Interviewer: The target is an S-protein homolog, with this sequence: MRKTTCRSIHHVSLLFLLTMCLLINADCSESSSLNRSAIPSNYHLSSNDTNINILFLSIASGMSPNDPPVFFFYNYGETRIYLHPGKPFTKLANFDRKVILMYWDVLCVIFYAYDPTMEGGHQKIYWLVKPDGVFHSWDNNNWEKRKTWNNQACN

The starting minibinder has this sequence: MSEPLNIYYRKKDGKRYSIDIYDIETPEGEKFLILVYRLEKKEDGKEEKILEKEYTFPKDAFNEAEEKVSKENGPEFKLNQIIERLLK

Computed backbone of the complex, before any changes:
Amino acid sequence: MRKTTCRSIHHVSLLFLLTMCLLINADCSESSSLNRSAIPSNYHLSSNDTNINILFLSIASGMSPNDPPVFFFYNYGETRIYLHPGKPFTKLANFDRKVILMYWDVLCVIFYAYDPTMEGGHQKIYWLVKPDGVFHSWDNNNWEKRKTWNNQACN
Amino acid sequence: MSEPLNIYYRKKDGKRYSIDIYDIETPEGEKFLILVYRLEKKEDGKEEKILEKEYTFPKDAFNEAEEKVSKENGPEFKLNQIIERLLK
């Protein structure tokens, strides 16, 4: 009887994940095409931990709550993601290039949330979206403006 | 819909592992689903994934734990330290 409850929860979660795996990555059962960037670089991880080469990506709003909302599309996705002050968008990801198309009122910007040629091997990438531009950091403390808002179409 | 993450690695004892991380939406909010598999070779030479651990964390709680781990231990990302803090 306890297995039925666990199966019920796992059934819903596993069916969704298997479907996503089949749709997004038809080789979930075929390990050869998964995580090409991870296998050679992870030989030396410690025996009991998950200290693996993985990207932590954070995109946070530095807007006022009274400002128009910011939304974006992550890496050519079709889902509109709203960015609210106080609630960063966070992602655990591989080290492939990540493209952001972002909109604020009538303004827009396109930038690489992660660019393997520009990040110097850093595993934590922070972005702060402000009225005067889009800011980058490796430590969530020291910021550099990387982009300004575009008042023309970003297509 | 976030793209799933799949990372293969080898522990010091020689055993091979896979970490699969999904962004999931639940009625309670956004969460990370973290599945840790051990890889075993079958007699036909194919690998079988054996689920060893499953974690589900609210993204908000995960992000707070990450910030604390980073302040305490520096900038290197250490997923196990974040998980351990969340399990306390």

All structures and binding effects discussed here are computed, not measured.

The first round pairs Y8I with E66L in the binder. Does that improve predicted binding, or is it a liability?

Designer: It improves predicted binding greatly, and both mutations are kept. In the first helix, binder Glu66 forms a salt bridge with target Lys124. Leu66 still lies against that lysine and also reaches target Phe56, a suitable neighbour for a nonpolar side chain. As the pose shifts, binder Glu67 takes over the salt bridge and hydrogen bonds to target Tyr126, while binder Ser70 settles against the lysine. Position 8, in the first strand, has no steady target contact before or after. Leu66 seems the likelier cause, but neither mutation is tested alone.

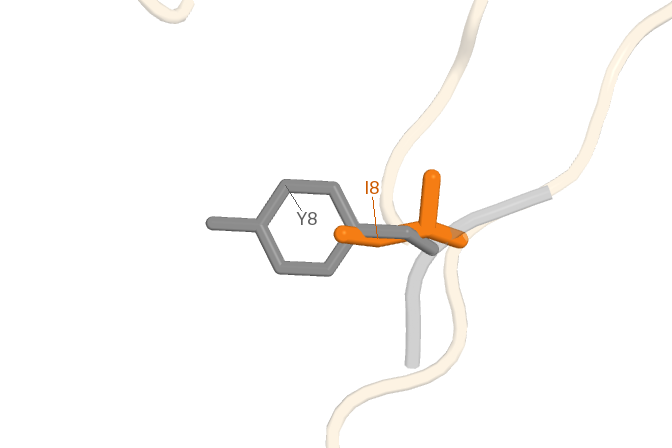
Y8I, with the old binder laid onto the new pose, the old side chain gray and the new one orange; target residues, blue in close-ups, are too distant to appear here. Each close-up shows one of several predicted models, with close polar atoms joined by dashes; the text counts only contacts that most of the models share.

Interviewer: Would F77S help or hurt the modelled interaction with the target?

Designer: Hurt, so Phe77 stays. This binder loop residue rests against target Gln123 and Lys124, with a backbone hydrogen bond to the glutamine. Serine holds no steady contact, and the binder adopts a different pose. The large ring probably supplies packing that a small polar side chain cannot.

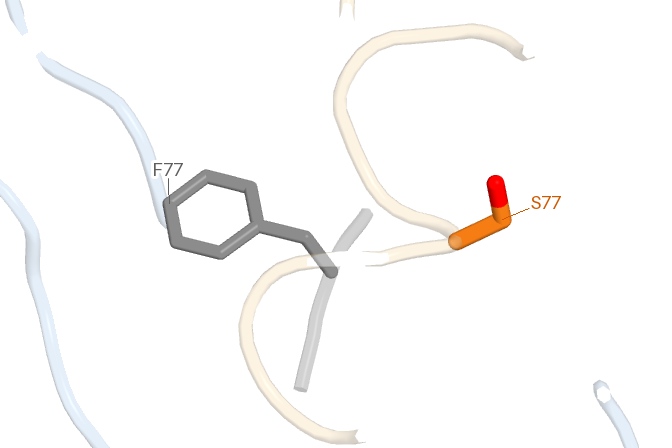
F77S, with the old binder laid onto the new pose and no target residue near enough to draw.

Interviewer: Does predicted binding get worse or better with P75L?

Designer: Worse, most likely, and the mutation is dropped. Binder Pro75, in the same loop, only grazes target Gln123. Leucine loses that touch, and the pose changes. So faint a contact hardly explains the result, though proline's rigidity may help shape the loop that presents Phe77.

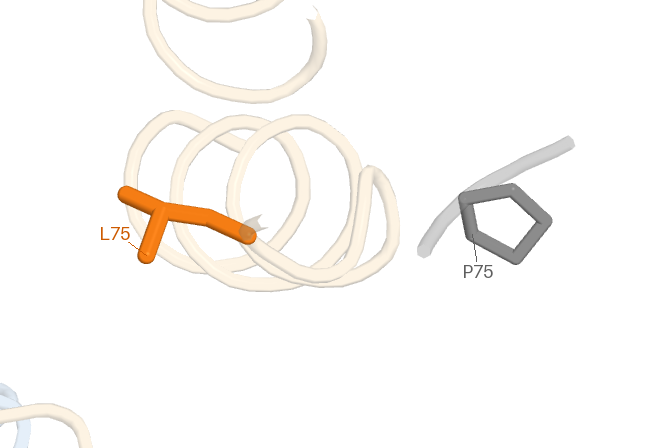
P75L, with the old binder overlaid on the new pose and no target residue within drawing range.

Interviewer: Is the I19Q variant predicted to bind less well than the best design so far?

Designer: No, about as well, and it is not adopted. Binder Ile19, in the second strand, sits against target Thr50 and Ile52, whereas glutamine just brushes Ile52. Around target Asp49, the shifted binder loses a hydrogen bond from Tyr9 and a salt bridge from Lys53, but its Glu52 also moves clear of that like charge. The losses and the relief may offset each other.

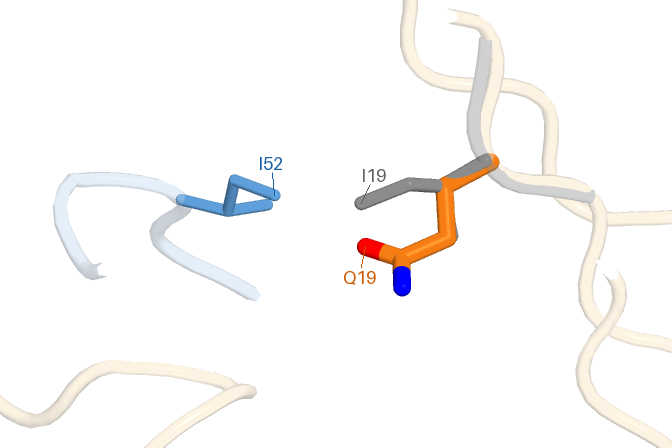
I19Q beside target Ile52, with the old binder laid onto the new pose.

Interviewer: Does the E76N variant retain less predicted affinity than the best design so far?

Designer: No, it is predicted to hold more, so Asn76 is carried forward. In the binder's loop, Glu76 makes glancing contact with target Gln123. Asparagine lightly touches both that residue and target Asn53, and binder Lys11 comes against target Asp49 as the pose shifts. A neutral amide may suit these polar neighbours better than a charge does, although such light contacts leave the reason uncertain.

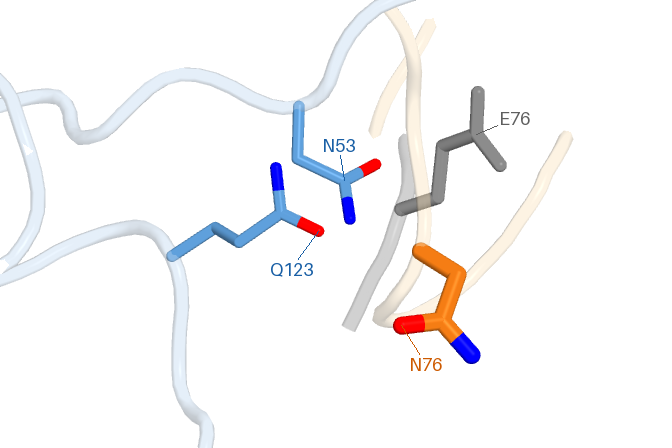
E76N with target Asn53 and Gln123.

Interviewer: Would E52K be a step backward for this binder?

Designer: No, the prediction is more like standing still, and Glu52 remains. At this position in the binder's fourth strand, neither glutamate nor lysine contacts the target steadily in this round. That may be why reversing the charge matters so little, despite a shift in pose.

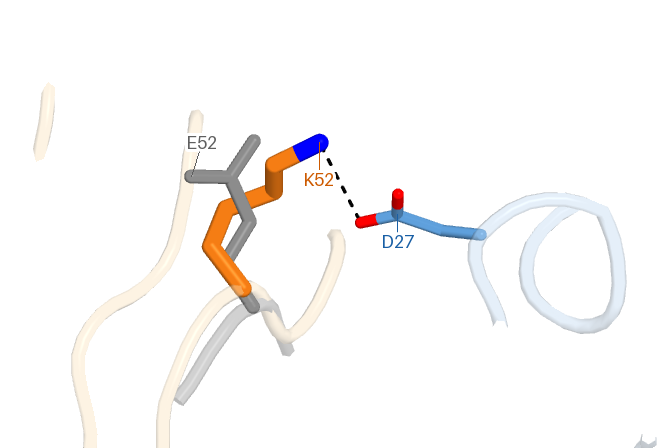
E52K with target Asp27, the old binder overlaid on the new pose.

Interviewer: Does S2E improve computed binding, or is it a liability?

Designer: Neither; it's neutral, and is left out. Binder Ser2, in the opening loop, hydrogen bonds to target Lys91. Glutamate gives that up and only skims target Thr79. A bond so near the end of the chain, where residues are often mobile, may be worth little.

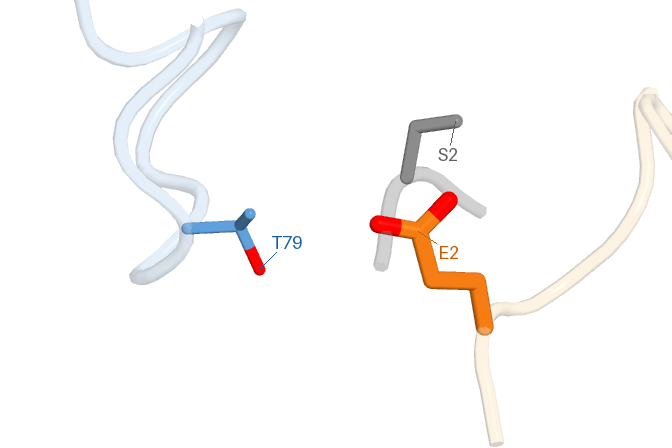
S2E near target Thr79, with the old binder laid onto the new pose.

Interviewer: With Asn76 now in the binder, would F77S help or hurt the interaction?

Designer: Hurt, and by a large predicted margin, so Phe77 stays again. This time serine hydrogen bonds to target Lys124 through both backbone and side chain. But the ring's packing against target Gln123 and Lys124 is gone, as is the backbone bond to Gln123, and the pose is different. Serine fares worse with or without new hydrogen bonds, which suggests that this site needs bulk.

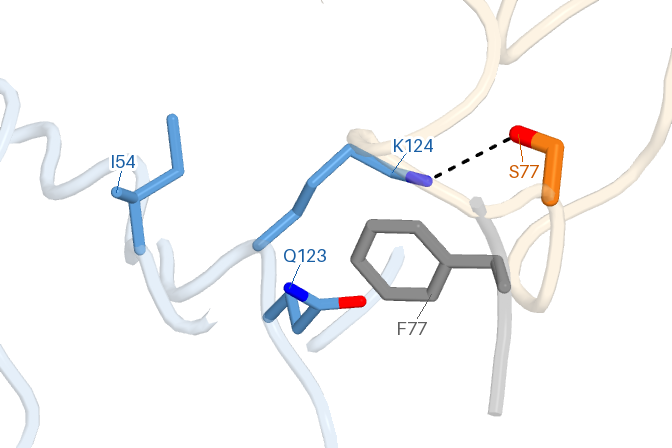
F77S with target Ile54, Gln123 and Lys124.

Interviewer: Is binding expected to get worse or better with Y22M?

Designer: Most likely neither, so Tyr22 is retained. Neither side chain makes lasting target contact from this spot in the binder's second strand. The pose adjusts and binder Glu3 gains a backbone hydrogen bond to target Lys91, without evident benefit.

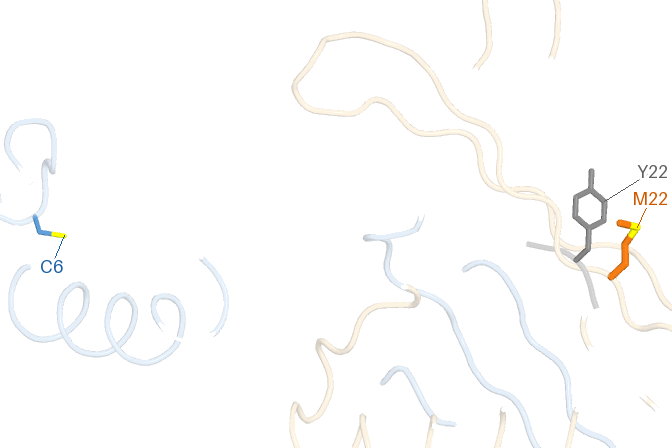
Y22M with target Cys6.

Interviewer: Does the L51E variant bind less well in the predictions than the best design so far?

Designer: No, about as well, and Leu51 stays. This position in the binder's fourth strand has no steady target partner before or after. The pose moves, but the added charge appears to be tolerated away from the contact surface.

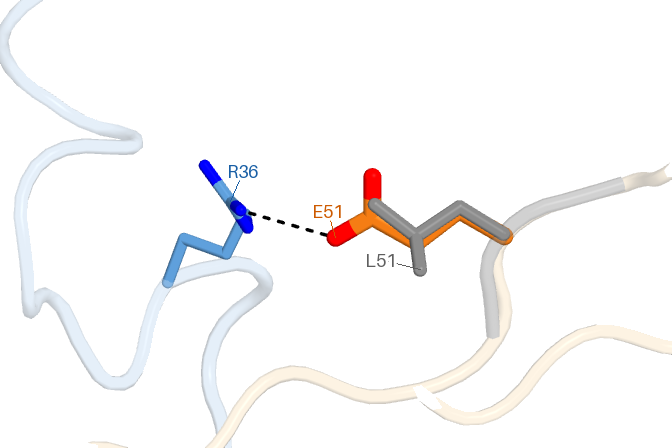
L51E with target Arg36, the old binder superimposed on the new pose.

Interviewer: Does E52W leave the binder with less predicted affinity?

Designer: No, it retains about the same, and the mutation is not kept. Where binder Glu52 has no stable contact, tryptophan donates a hydrogen bond to target Asp49, and binder Lys53 also comes to rest against that aspartate. The added contacts bring no clear gain, perhaps because water serves the aspartate just as well.

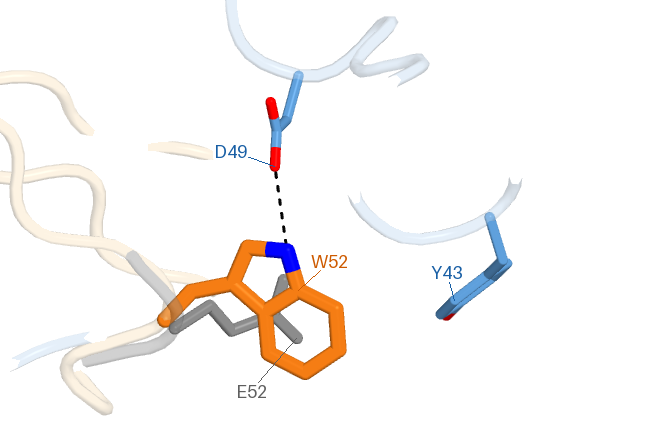
E52W with target Tyr43 and Asp49, the old binder laid onto the new pose.

Interviewer: Would N80R be a step backward?

Designer: No, predicted binding stands about still, so Asn80 remains. In the binder's second helix, both residues lie against target Thr50 and Asn51 and form a backbone-to-backbone hydrogen bond with Thr50. Arginine trades a hydrogen bond to the backbone of target Ser47 for contact with target Asn48, while binder Tyr9, Lys53 and Lys59 pick up contacts elsewhere. The interactions common to both residues may be the ones that matter.

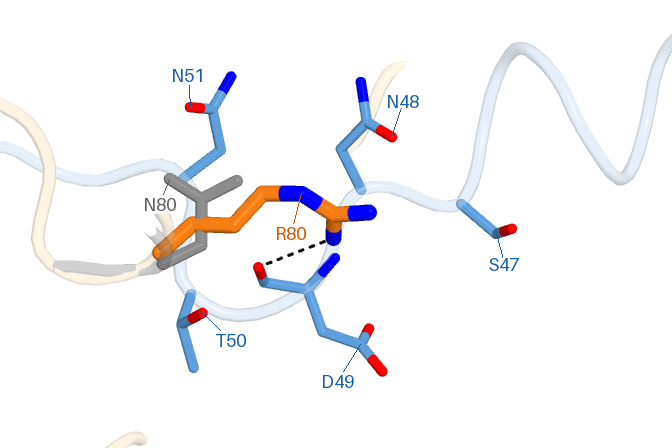
N80R with the target stretch from Ser47 to Asn51.

Interviewer: Does F32Y improve binding, or is it a liability?

Designer: It improves predicted binding and joins the best design so far. In the binder's third strand, either ring leans on target Leu92. The pose shifts, and binder Lys11 loses its packing against target Asp49. Tyrosine adds a hydroxyl capable of hydrogen bonding, but the contacts in this round do not explain the gain.

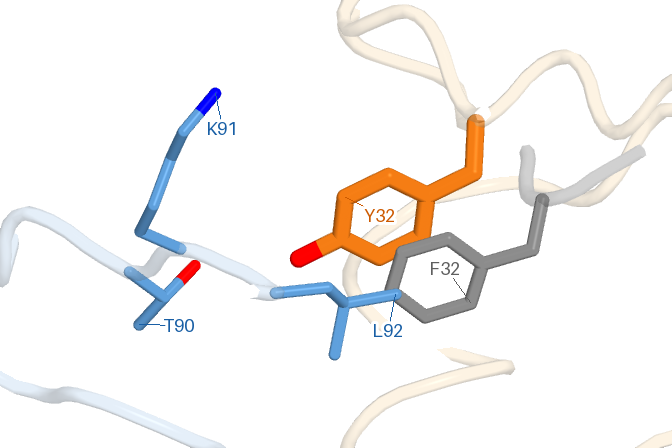
F32Y with target Thr90, Lys91 and Leu92.

Interviewer: Would Y32E, at that same position, help or hurt?

Designer: Hurt, according to the prediction, so Tyr32 stays. Glutamate loses the contact with target Leu92 and finds no steady replacement. Binder Asn80 gains a hydrogen bond to the backbone of target Ser47, apparently too little to compensate. Both aromatic residues reach the leucine, so this nonpolar patch seems to prefer a ring to a carboxylate.

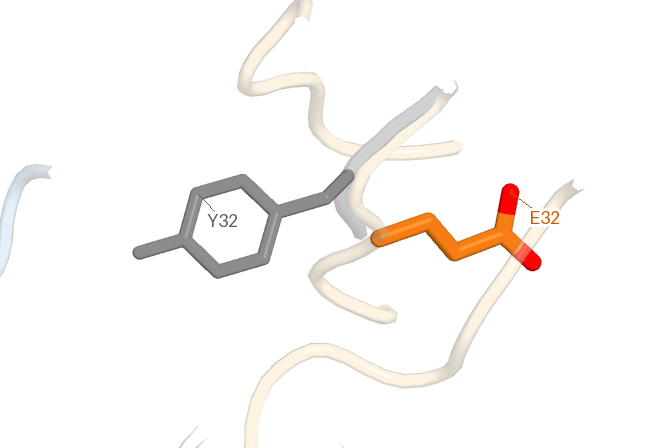
Y32E, with the old binder overlaid on the new pose and no target residue close enough to show.

Interviewer: Can you tell me whether predicted binding gets worse or better with L5D?

Designer: Better, most likely, and Asp5 is carried forward. Binder Leu5, in the opening loop, lies along target Leu92, Ala93 and Asn94. Aspartate keeps the Ala93 contact, meets target Tyr74 with a hydrogen bond, and forms a salt bridge with target Lys98. In the shifted pose, binder Asn6 gains a backbone hydrogen bond to target Asn94, and binder Ile7 reaches target Ile54 and Asn94. The gain plausibly comes from engaging polar partners that leucine cannot use, along with closer seating of the first strand.

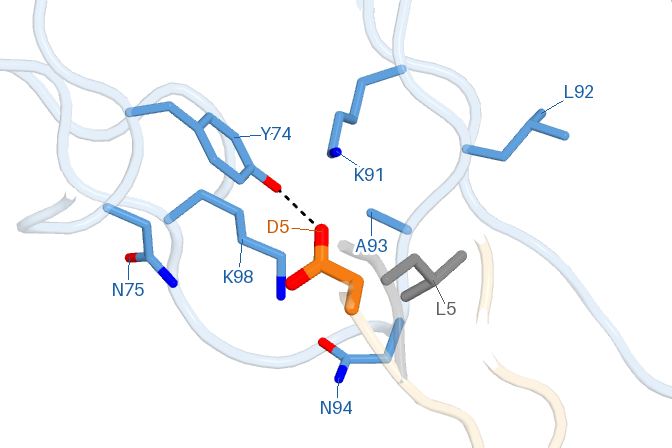
L5D with target residues including Tyr74, Ala93 and Lys98, the old binder laid onto the new pose.

Interviewer: Is the I7N variant expected to bind less well than the best design so far?

Designer: No, about equally well, and Ile7 is retained. From the binder's first strand, isoleucine touches target Ile52, Ile54 and Asn94. Asparagine keeps all but Ile54, and binder Tyr32 slips away from target Lys91. A polar residue of similar size seems to fill the space adequately.

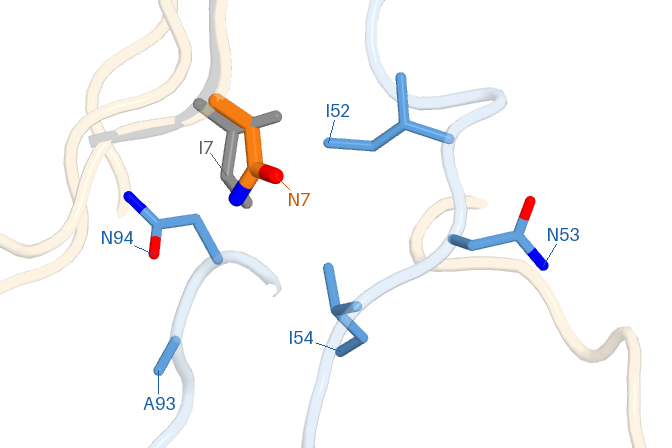
I7N with target residues including Ile52, Ile54 and Asn94.

Interviewer: Which design comes out best overall?

Designer: The one carrying L5D, Y8I, F32Y, E66L and E76N. It is predicted to bind far better than the start, and its interface is modelled with confidence. Its sequence is: MSEPDNIIYRKKDGKRYSIDIYDIETPEGEKYLILVYRLEKKEDGKEEKILEKEYTFPKDAFNEALEKVSKENGPNFKLNQIIERLLK

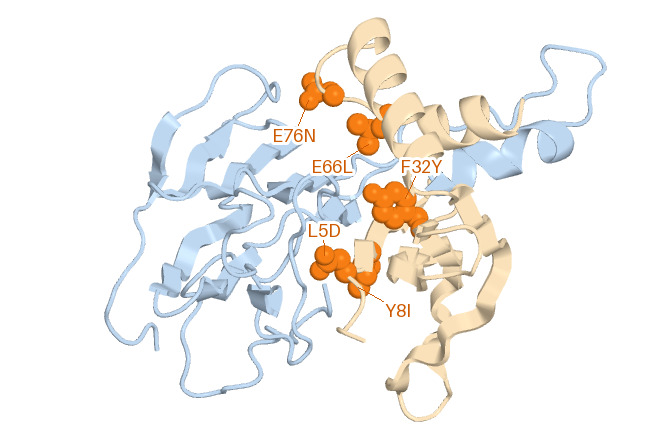
The whole final complex, with the target pale blue, the binder pale orange and the side chains changed by L5D, Y8I, F32Y, E66L and E76N as orange spheres.

Interviewer: What does this target want from a binder?

Designer: The predictions favor rings at binder positions 77 and 32: phenylalanine against target Ile54, Gln123 and Lys124, and tyrosine against target Leu92. In the final model, that tyrosine also hydrogen bonds to target Thr90. They favor nonpolar Leu66 beside target Phe56, with binder Glu67 pairing with target Lys124, though that gain cannot be separated from Y8I.

Around this packing, they favor matched polar groups: an acid at binder position 5 for target Tyr74 and Lys98, and a neutral amide at binder position 76. The binder's second helix also forms backbone hydrogen bonds with target Thr50 and Ile52, though no round isolates their value. Binder positions 2, 7, 19, 22, 51, 52 and 80 tolerate the mutations tried, without benefit.

The predictions argue against shrinking binder Phe77 to serine, putting an acid at position 32, or replacing Pro75 with leucine. They also caution against judging a design by added contacts alone, since a new hydrogen bond may bring no gain and need not make up for a lost ring.